Designing a nanobody against an anti-sigma factor antagonist

The site on this anti-sigma factor antagonist, from an Armatimonadota bacterium, poses a mixed chemical problem. Its helices present leucines and isoleucines, which favor burial, beside lysines, arginines and a glutamate, which need water or polar partners.

Target sequence: MNLRVEVDRDMPSPEMVIVRVEGEVDVYTSPRLKQEIVEQLNDGKTRIIVDLNSVEYLDSTALGVLIGGLKRARERGGDLQLICNNARILRIFEITGLTRIFQIHRSREEALAAPR

Starting nanobody: QVQLVQSGGGLVQAGGSLRLSCAASVRIPRPLVMGWYRQAPGKQRELVADIFGADFTDYADSGKGRFTISRDNAKNTVYLQMNRLKPEDTAVYYCHALSSRGRGQLAWGQGTQVTVSS

Structure prediction before any mutation:
Amino acid sequence: MNLRVEVDRDMPSPEMVIVRVEGEVDVYTSPRLKQEIVEQLNDGKTRIIVDLNSVEYLDSTALGVLIGGLKRARERGGDLQLICNNARILRIFEITGLTRIFQIHRSREEALAAPR
Amino acid sequence: QVQLVQSGGGLVQAGGSLRLSCAASVRIPRPLVMGWYRQAPGKQRELVADIFGADFTDYADSGKGRFTISRDNAKNTVYLQMNRLKPEDTAVYYCHALSSRGRGQLAWGQGTQVTVSS
Repeated sequence: MNLRVEVDRDMPSPEMVIVRVEGEVDVYTSPRLKQEIVEQLNDGKTRIIVDLNSVEYLDSTALGVLIGGLKRARERGGDLQLICNNARILRIFEITGLTRIFQIHRSREEALAAPR
Repeated sequence: QVQLVQSGGGLVQAGGSLRLSCAASVRIPRPLVMGWYRQAPGKQRELVADIFGADFTDYADSGKGRFTISRDNAKNTVYLQMNRLKPEDTAVYYCHALSSRGRGQLAWGQGTQVTVSS
């Protein structure tokens, strides 16, 4: 299982966190990503930004984890947003229609500059 | 704002079946993610099932293999077929929907009681 998850708390505001994901997110690895998102929400982070730029593969289980994280964040008045500039990964969100519910930034800089 | 109207709950014997329905009032755009949560007395609300995109599904382990989520896009309605019901499935079941980007809370249905007697 080739998944790395890193948390970056060096953010312009205390409610923000970037969760950087590297590798493959599938039925075997997605529980690790889910656990991290839940932990950040429990730690009081209300704006979770999941960086997918180092992700090589996503399946429908991975999409379910991201949707579940979005729902949990919105229940707390927050949001879950994405960073992705990989055309193959972006296409998955486009063909499923999920670009209509996720805000997707092209870069970390774009995400940090965006209004809340 | 999406409004969700639920139906189909009630009392059933263990081993029985129920079908829950949830109709969305918003005509365009249709909600991209619809699904069900449940809450038993004294417990936190938990996911039961979601349906999204081109009918991708996600099920919680507690109902996997017994529950089936489906959708009728012409009616803006999502269904939860619950088979082989157990007393531990007793809960208030809430429909939910996501339809657009941005901050805010999920759209929720009014809740429907499901009671499974032993």

Numbering is sequential along each chain, not by an antibody scheme. All structures and outcomes here are computed, not measured. Replacements are always in the binder, and the parent is the best design so far, initially the starting nanobody.

1. Problem: Do L to F at position 32, S to T at 99, Q to D at 105 and L to K at 106 compromise binding? Solution: Yes, predicted binding suffers badly, and the mutant has no reliable placement. Binder L32 originally rests against target R100 and I101, and binder L106 against target K71 and E75. A lysine beside K71 may be repelled, though no replacement is isolated.

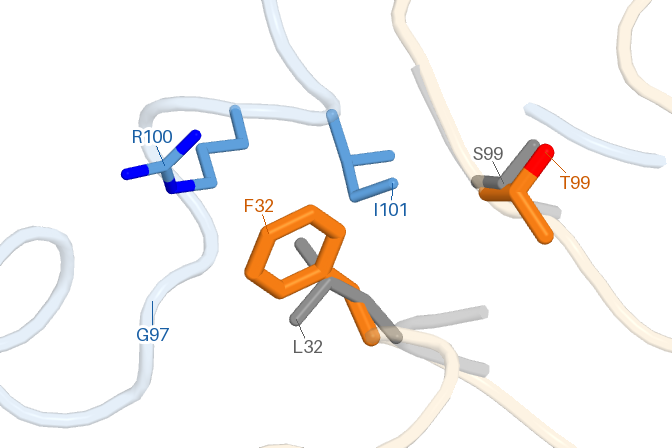
L to F at 32 and S to T at 99 near target G97, R100 and I101, with old side chains gray, new ones orange and target residues blue. The close-ups each come from a single predicted structure, whose polar contacts are dashed; only those that persist from model to model count as bonds in the text.

2. Problem: Do V to F at position 33, D to Y at 50, R to E at 101 and G to E at 104 leave binding unchanged? Solution: No, predicted binding drops sharply. Tyrosine cannot keep the salt bridge from binder D50 to target K71, and phenylalanine may crowd target I67, which binder V33 touches. These are inferences, since the mutant's pose is uncertain.

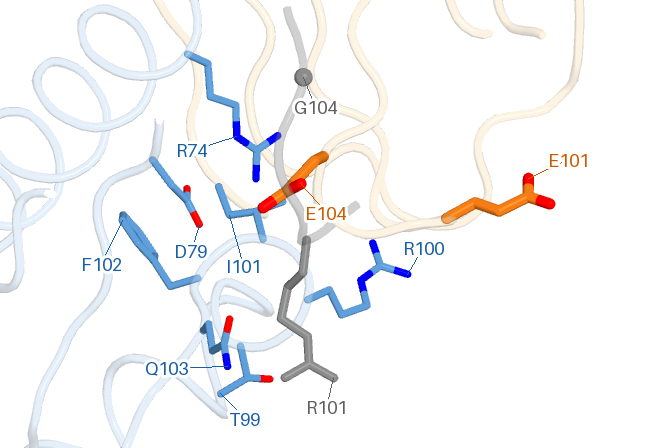
R to E at 101 and G to E at 104, overlaid on the parent pose near target R74, R100 and I101.

3. Problem: Are L to F at position 98 and G to S at 104 a gain, a loss or a wash? Solution: A large predicted loss, with no dependable pose. In the parent's CDR3 loop, L98 meets target L70 and R74, while G104 grazes that arginine. The loop may not accommodate the added bulk in this arrangement.

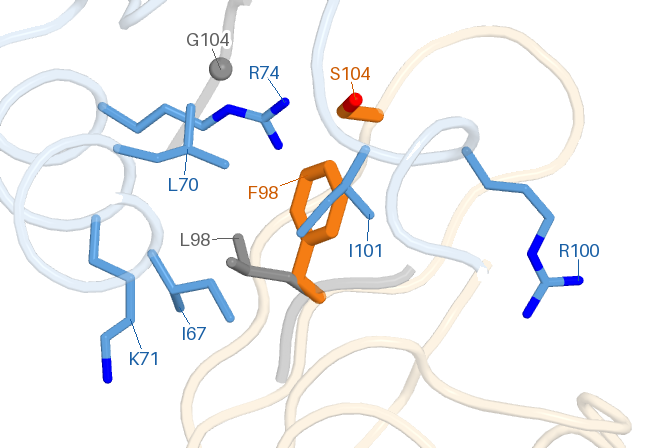
L to F at 98 and G to S at 104, overlaid near target L70, K71 and R74.

4. Problem: Would D to G at position 50, G to L at 53, F to Y at 56 and S to P at 100 tighten or loosen the grip? Solution: The modelled grip loosens greatly, leaving no clear pose. Glycine forfeits the bridge to target K71, and proline may disturb the backbone hydrogen bond from binder S100 to target R74.

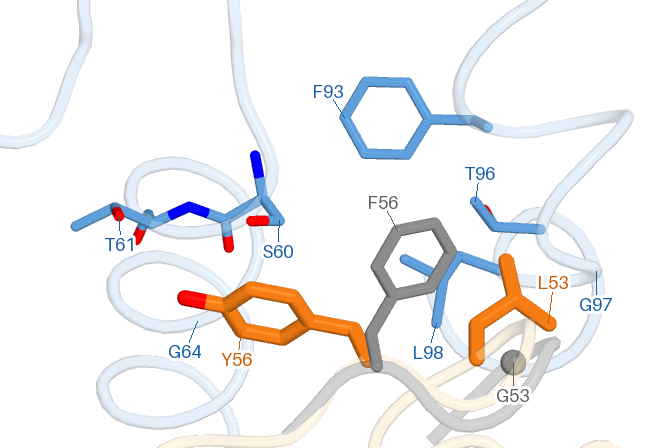
F to Y at 56 and G to L at 53, overlaid near target S60 and T96.

5. Problem: Would you expect P to W at position 29, S to I at 100, R to D at 103 and L to Q at 106 to destabilise the complex? Solution: Yes, severe destabilisation is predicted, and placement is unreliable. Binder R103 lies near target R47 and R116, so reversing its charge should ease repulsion. Any benefit may be outweighed by the other replacements, including the loss of leucine beside target K71.

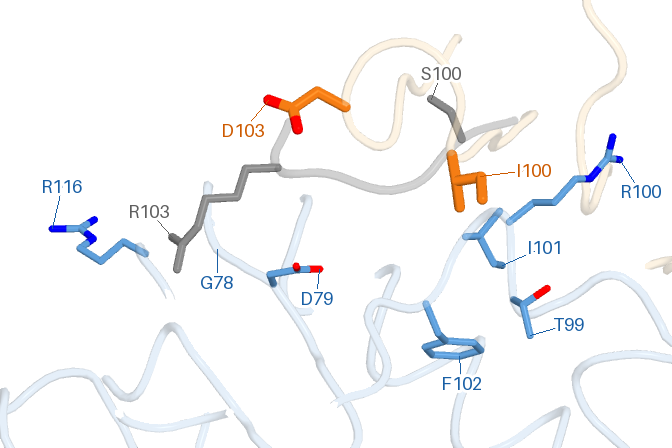
S to I at 100 and R to D at 103, overlaid near target R100 and R116.

6. Problem: A binder must at least match the parent. Does the mutant with L to F at position 32 and G to R at 102 clear that bar? Solution: Yes, it is predicted to surpass it and becomes the parent. The ring at 32 keeps target R100 and I101 and adds target G97 and L98, plausibly covering more nonpolar surface. Position 102 trades a backbone hydrogen bond to target R74 for a hydrogen bond to target Q103. Either replacement could be responsible, but mutant 1 shows that F32 does not guarantee a gain.

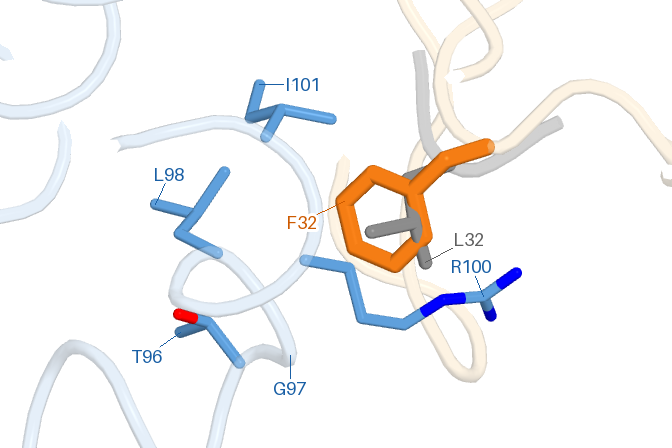
L to F at 32 beside target G97, L98, R100 and I101.

7. Problem: Is binding compromised by F to G at position 32, V to Y at 33, R to F at 101 and L to Y at 106? Solution: Yes, heavily so in the prediction, which settles on no pose. Glycine removes the ring covering target L98 and I101, and new aromatics elsewhere apparently cannot compensate.

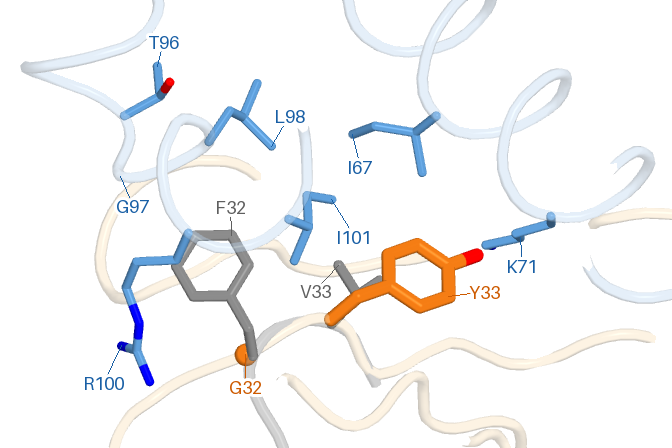
F to G at 32 and V to Y at 33, overlaid near target I67, L98 and I101.

8. Problem: Does binding stay the same with F to W at position 32, L to Q at 98, S to G at 100 and G to N at 104? Solution: No, computed binding falls steeply and the pose is doubtful. Glutamine puts a polar amide where leucine meets target L70. Asparagine may restrict binder position 104, whose backbone hydrogen-bonds to target R74 in the parent.

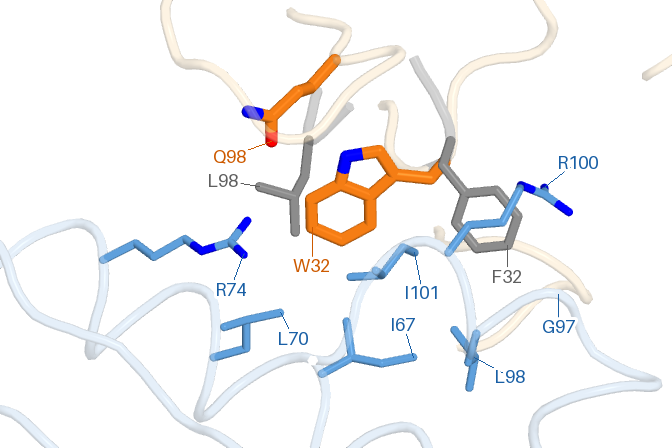
F to W at 32 and L to Q at 98 near target L70, L98 and I101.

9. Problem: Gain, loss or wash for F to L at position 32, F to D at 56, R to Q at 101 and R to S at 102? Solution: A heavy predicted loss, without a trustworthy pose. Both replacements from mutant 6 are gone, along with the ring at 56 that touches target T96. Losing several contacts together may explain it.

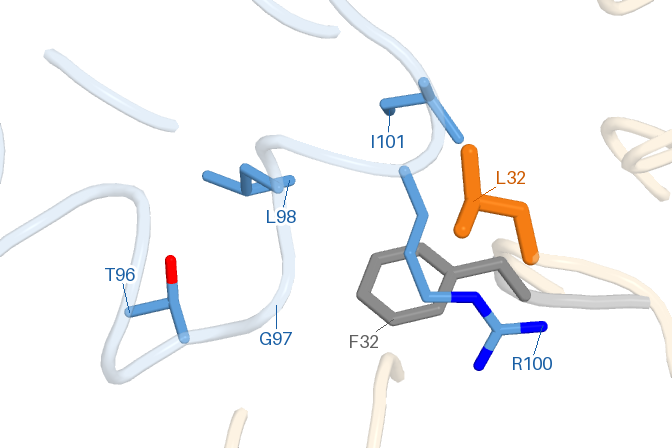
F to L at 32, overlaid near target G97, L98 and I101.

10. Problem: Do L to F at position 98 and R to G at 102 make the grip tighter or looser? Solution: Much looser, by prediction, with no settled placement. Glycine gives up the arginine that bonds to target Q103, and the larger ring may fit poorly against target L70 in this setting.

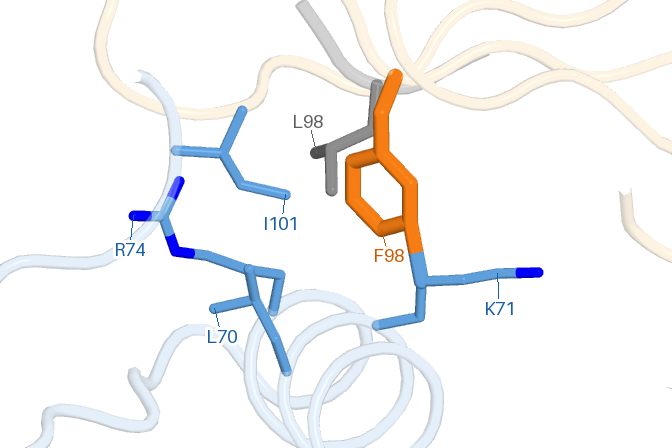
L to F at 98 near target L70, K71, R74 and I101.

11. Problem: Should F to Y at position 32 and F to I at 56 destabilise the complex? Solution: Yes, the modelled complex is less stable. Binder I56 keeps target T96 and adds target L63, but binder Y32 only brushes target I101, perhaps because its hydroxyl suits the nonpolar patch poorly. The salt bridge from binder D50 to target K71 also disappears.

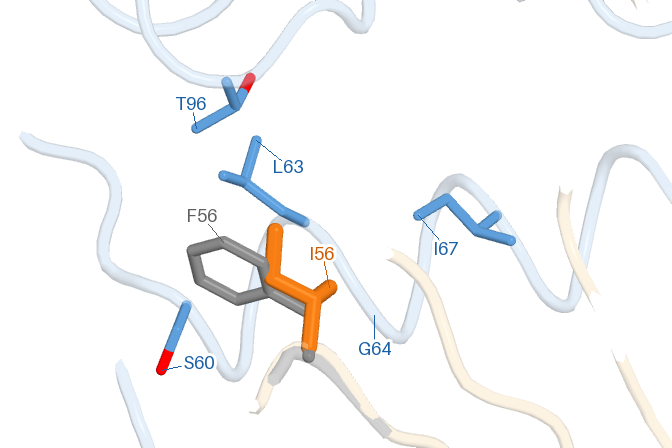
F to I at 56, with the parent overlaid on the new pose, near target L63 and T96.

12. Problem: Does the mutant with D to G at position 55, F to D at 56, L to F at 98 and R to G at 102 at least equal the parent? Solution: Yes, it beats it in the prediction and becomes the parent. The pose shifts, and binder F98 reaches target I67, L70, K71 and I101, where leucine meets only L70. Binder framework residues Y37 and R45 gain contact with target E75. Binder D56 merely grazes target T61, and neither glycine makes steady contact. This mutant differs from mutant 10 only at 55 and 56, so those CDR2 replacements probably permit a pose that suits the ring at 98.

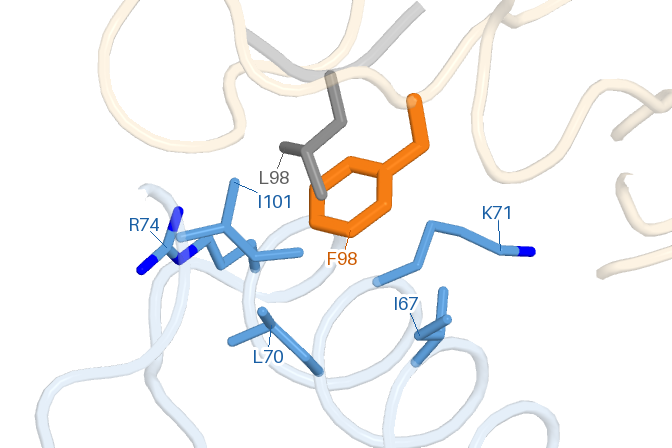
L to F at 98 among target I67, L70, K71 and I101.

13. Problem: Do F to P at position 98 and L to I at 106 harm binding? Solution: Yes, predicted binding is far weaker and the pose unresolved. Proline lacks the ring's reach across target I67 and L70 and constrains the backbone. Isoleucine branches earlier than leucine, possibly spoiling the fit against target K71, R74 and E75.

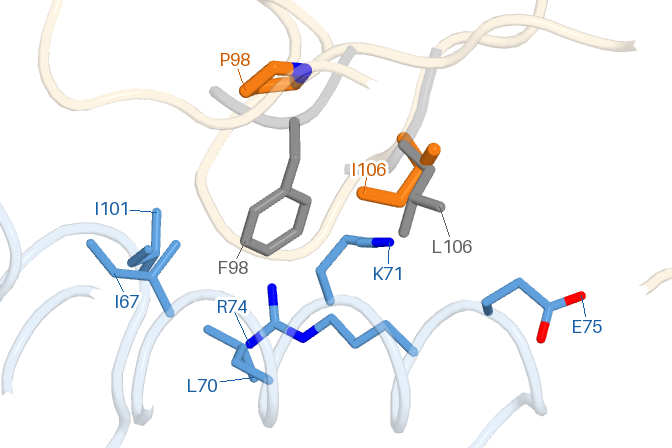
L to I at 106 and F to P at 98, overlaid near target L70, K71 and E75.

14. Problem: Is binding unchanged by F to W at position 32 and D to Q at 50? Solution: No, it is predicted to fall a long way, with no credible pose. Tryptophan may be too large for the spot beside target I67, L98 and I101, and neutral glutamine cannot form a salt bridge with target K71.

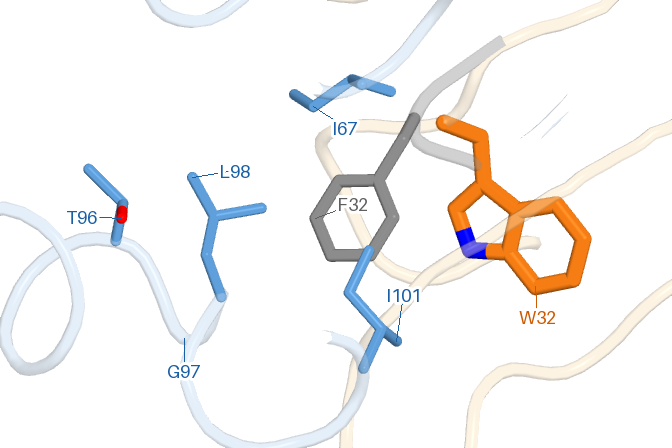
F to W at 32, overlaid near target I67, L98 and I101.

15. Problem: Do G to H at position 104 and L to N at 106 bring a gain, a loss or a wash? Solution: A major computed loss, and placement is uncertain. Histidine may hinder the backbone's approach to target R74, while asparagine offers less nonpolar surface to the stems of target K71 and E75.

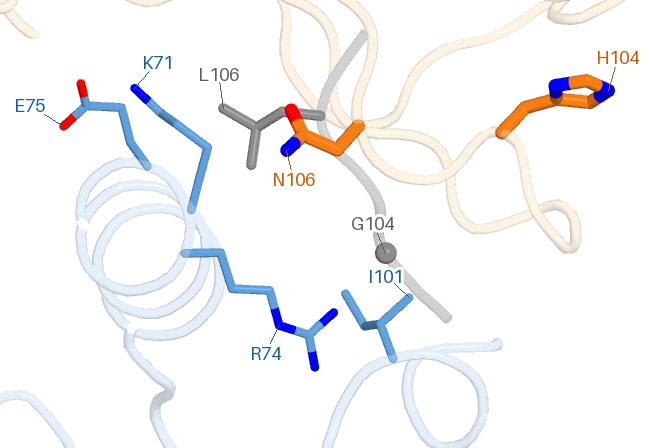
L to N at 106 and G to H at 104, overlaid near target K71, R74 and E75.

16. Problem: Would F to L at position 98 and L to M at 106 tighten the grip or loosen it? Solution: Loosen it considerably, the prediction says. Leucine keeps only target L70, methionine keeps only target K71, and binder H96 loses its hydrogen bond to that lysine. Binder V33 gains contacts, apparently too little compensation. Nonpolar character alone seems insufficient without the matching shape.

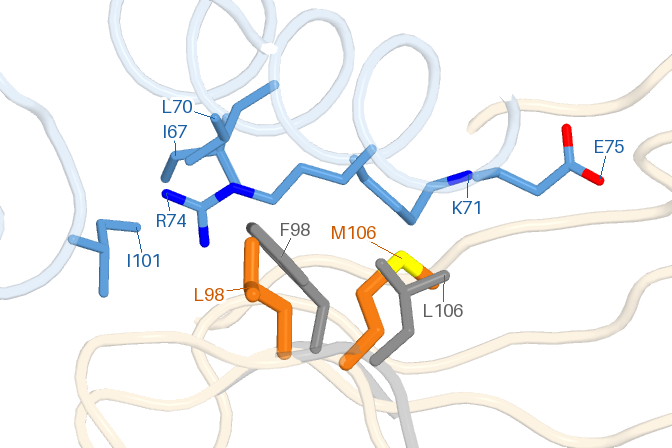
F to L at 98 and L to M at 106 near target I67, L70, K71 and E75.

17. Problem: Would D to W at position 58, F to Y at 98, R to N at 103 and G to L at 104 destabilise the complex? Solution: Yes, greatly, as modelled, and no firm pose emerges. Tryptophan cannot keep the salt bridges from binder D58 to target K34 and R72. Both 103 and 104 supply backbone hydrogen bonds to target R74, which may also be at risk.

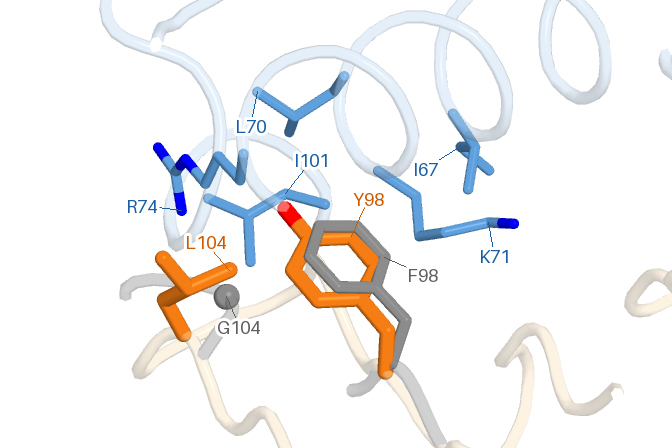
F to Y at 98 and G to L at 104, overlaid near target L70, K71 and R74.

18. Problem: Is the mutant with D to V at position 56, F to W at 98, S to N at 99 and S to D at 100 at least as good as the parent? Solution: No, it is predicted to fall far short, with an unreliable pose. Aspartate could attract target R100, which binder S100 touches, but tryptophan may overfill the space beside target I67 and L70.

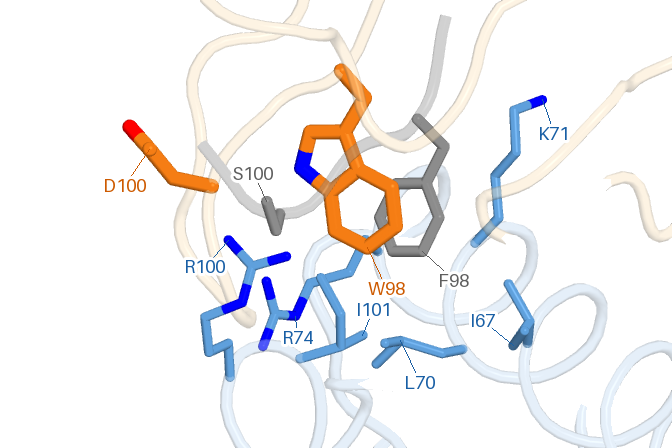
F to W at 98 and S to D at 100 near target I67, L70 and R100.

19. Problem: Do P to I at position 31 and A to G at 54 compromise binding? Solution: No, predicted binding strengthens, and both are kept. Neither position steadily touches the target before or after, so their contacts do not explain the gain. Binder R30 gains a hydrogen bond to the backbone of target T96, perhaps through freer loops, while binder L106 loses contact with target R74.

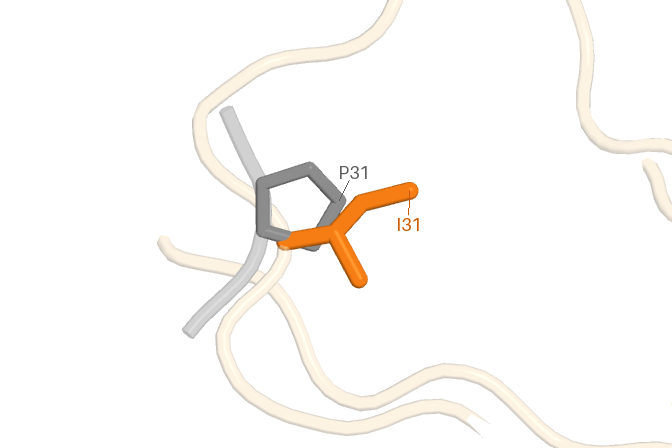
P to I at 31, with no target residue close enough to draw.

Mutant 19 is the best design, with far stronger predicted binding than the start. It carries I31, F32, G54, G55, D56 and F98.

Final sequence: QVQLVQSGGGLVQAGGSLRLSCAASVRIPRIFVMGWYRQAPGKQRELVADIFGGGDTDYADSGKGRFTISRDNAKNTVYLQMNRLKPEDTAVYYCHAFSSRGRGQLAWGQGTQVTVSS

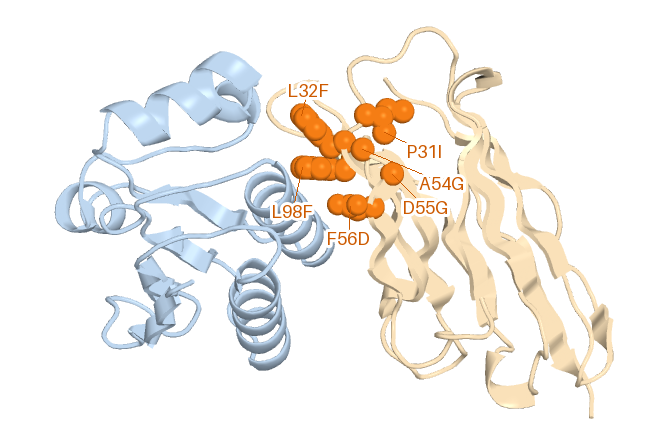
The final complex, target pale blue and binder pale orange, with side chains that differ from the start as orange spheres.

What does this target want? The predictions favor phenylalanine at binder position 32, against target I67, L98 and I101, and at 98, against target I67, L70 and K71. The second ring pays off only alongside the altered CDR2.

Around this nonpolar core, they favor polar partners for the charged residues. Binder D50, Y37 and H96 engage target K71, and binder D58 bridges target K34 and R72. Target E75 pairs with binder R45 and is flanked by binder L106 and W108. The backbones of binder R103 and G104 hold target R74, while binder R30 reaches the backbone of target T96.

The predictions discourage removing the acid at 50, adding a side chain at 104, replacing leucine at 106, and using tyrosine or tryptophan at 32 or 98. Every such replacement comes with others, so these cautions remain inferences.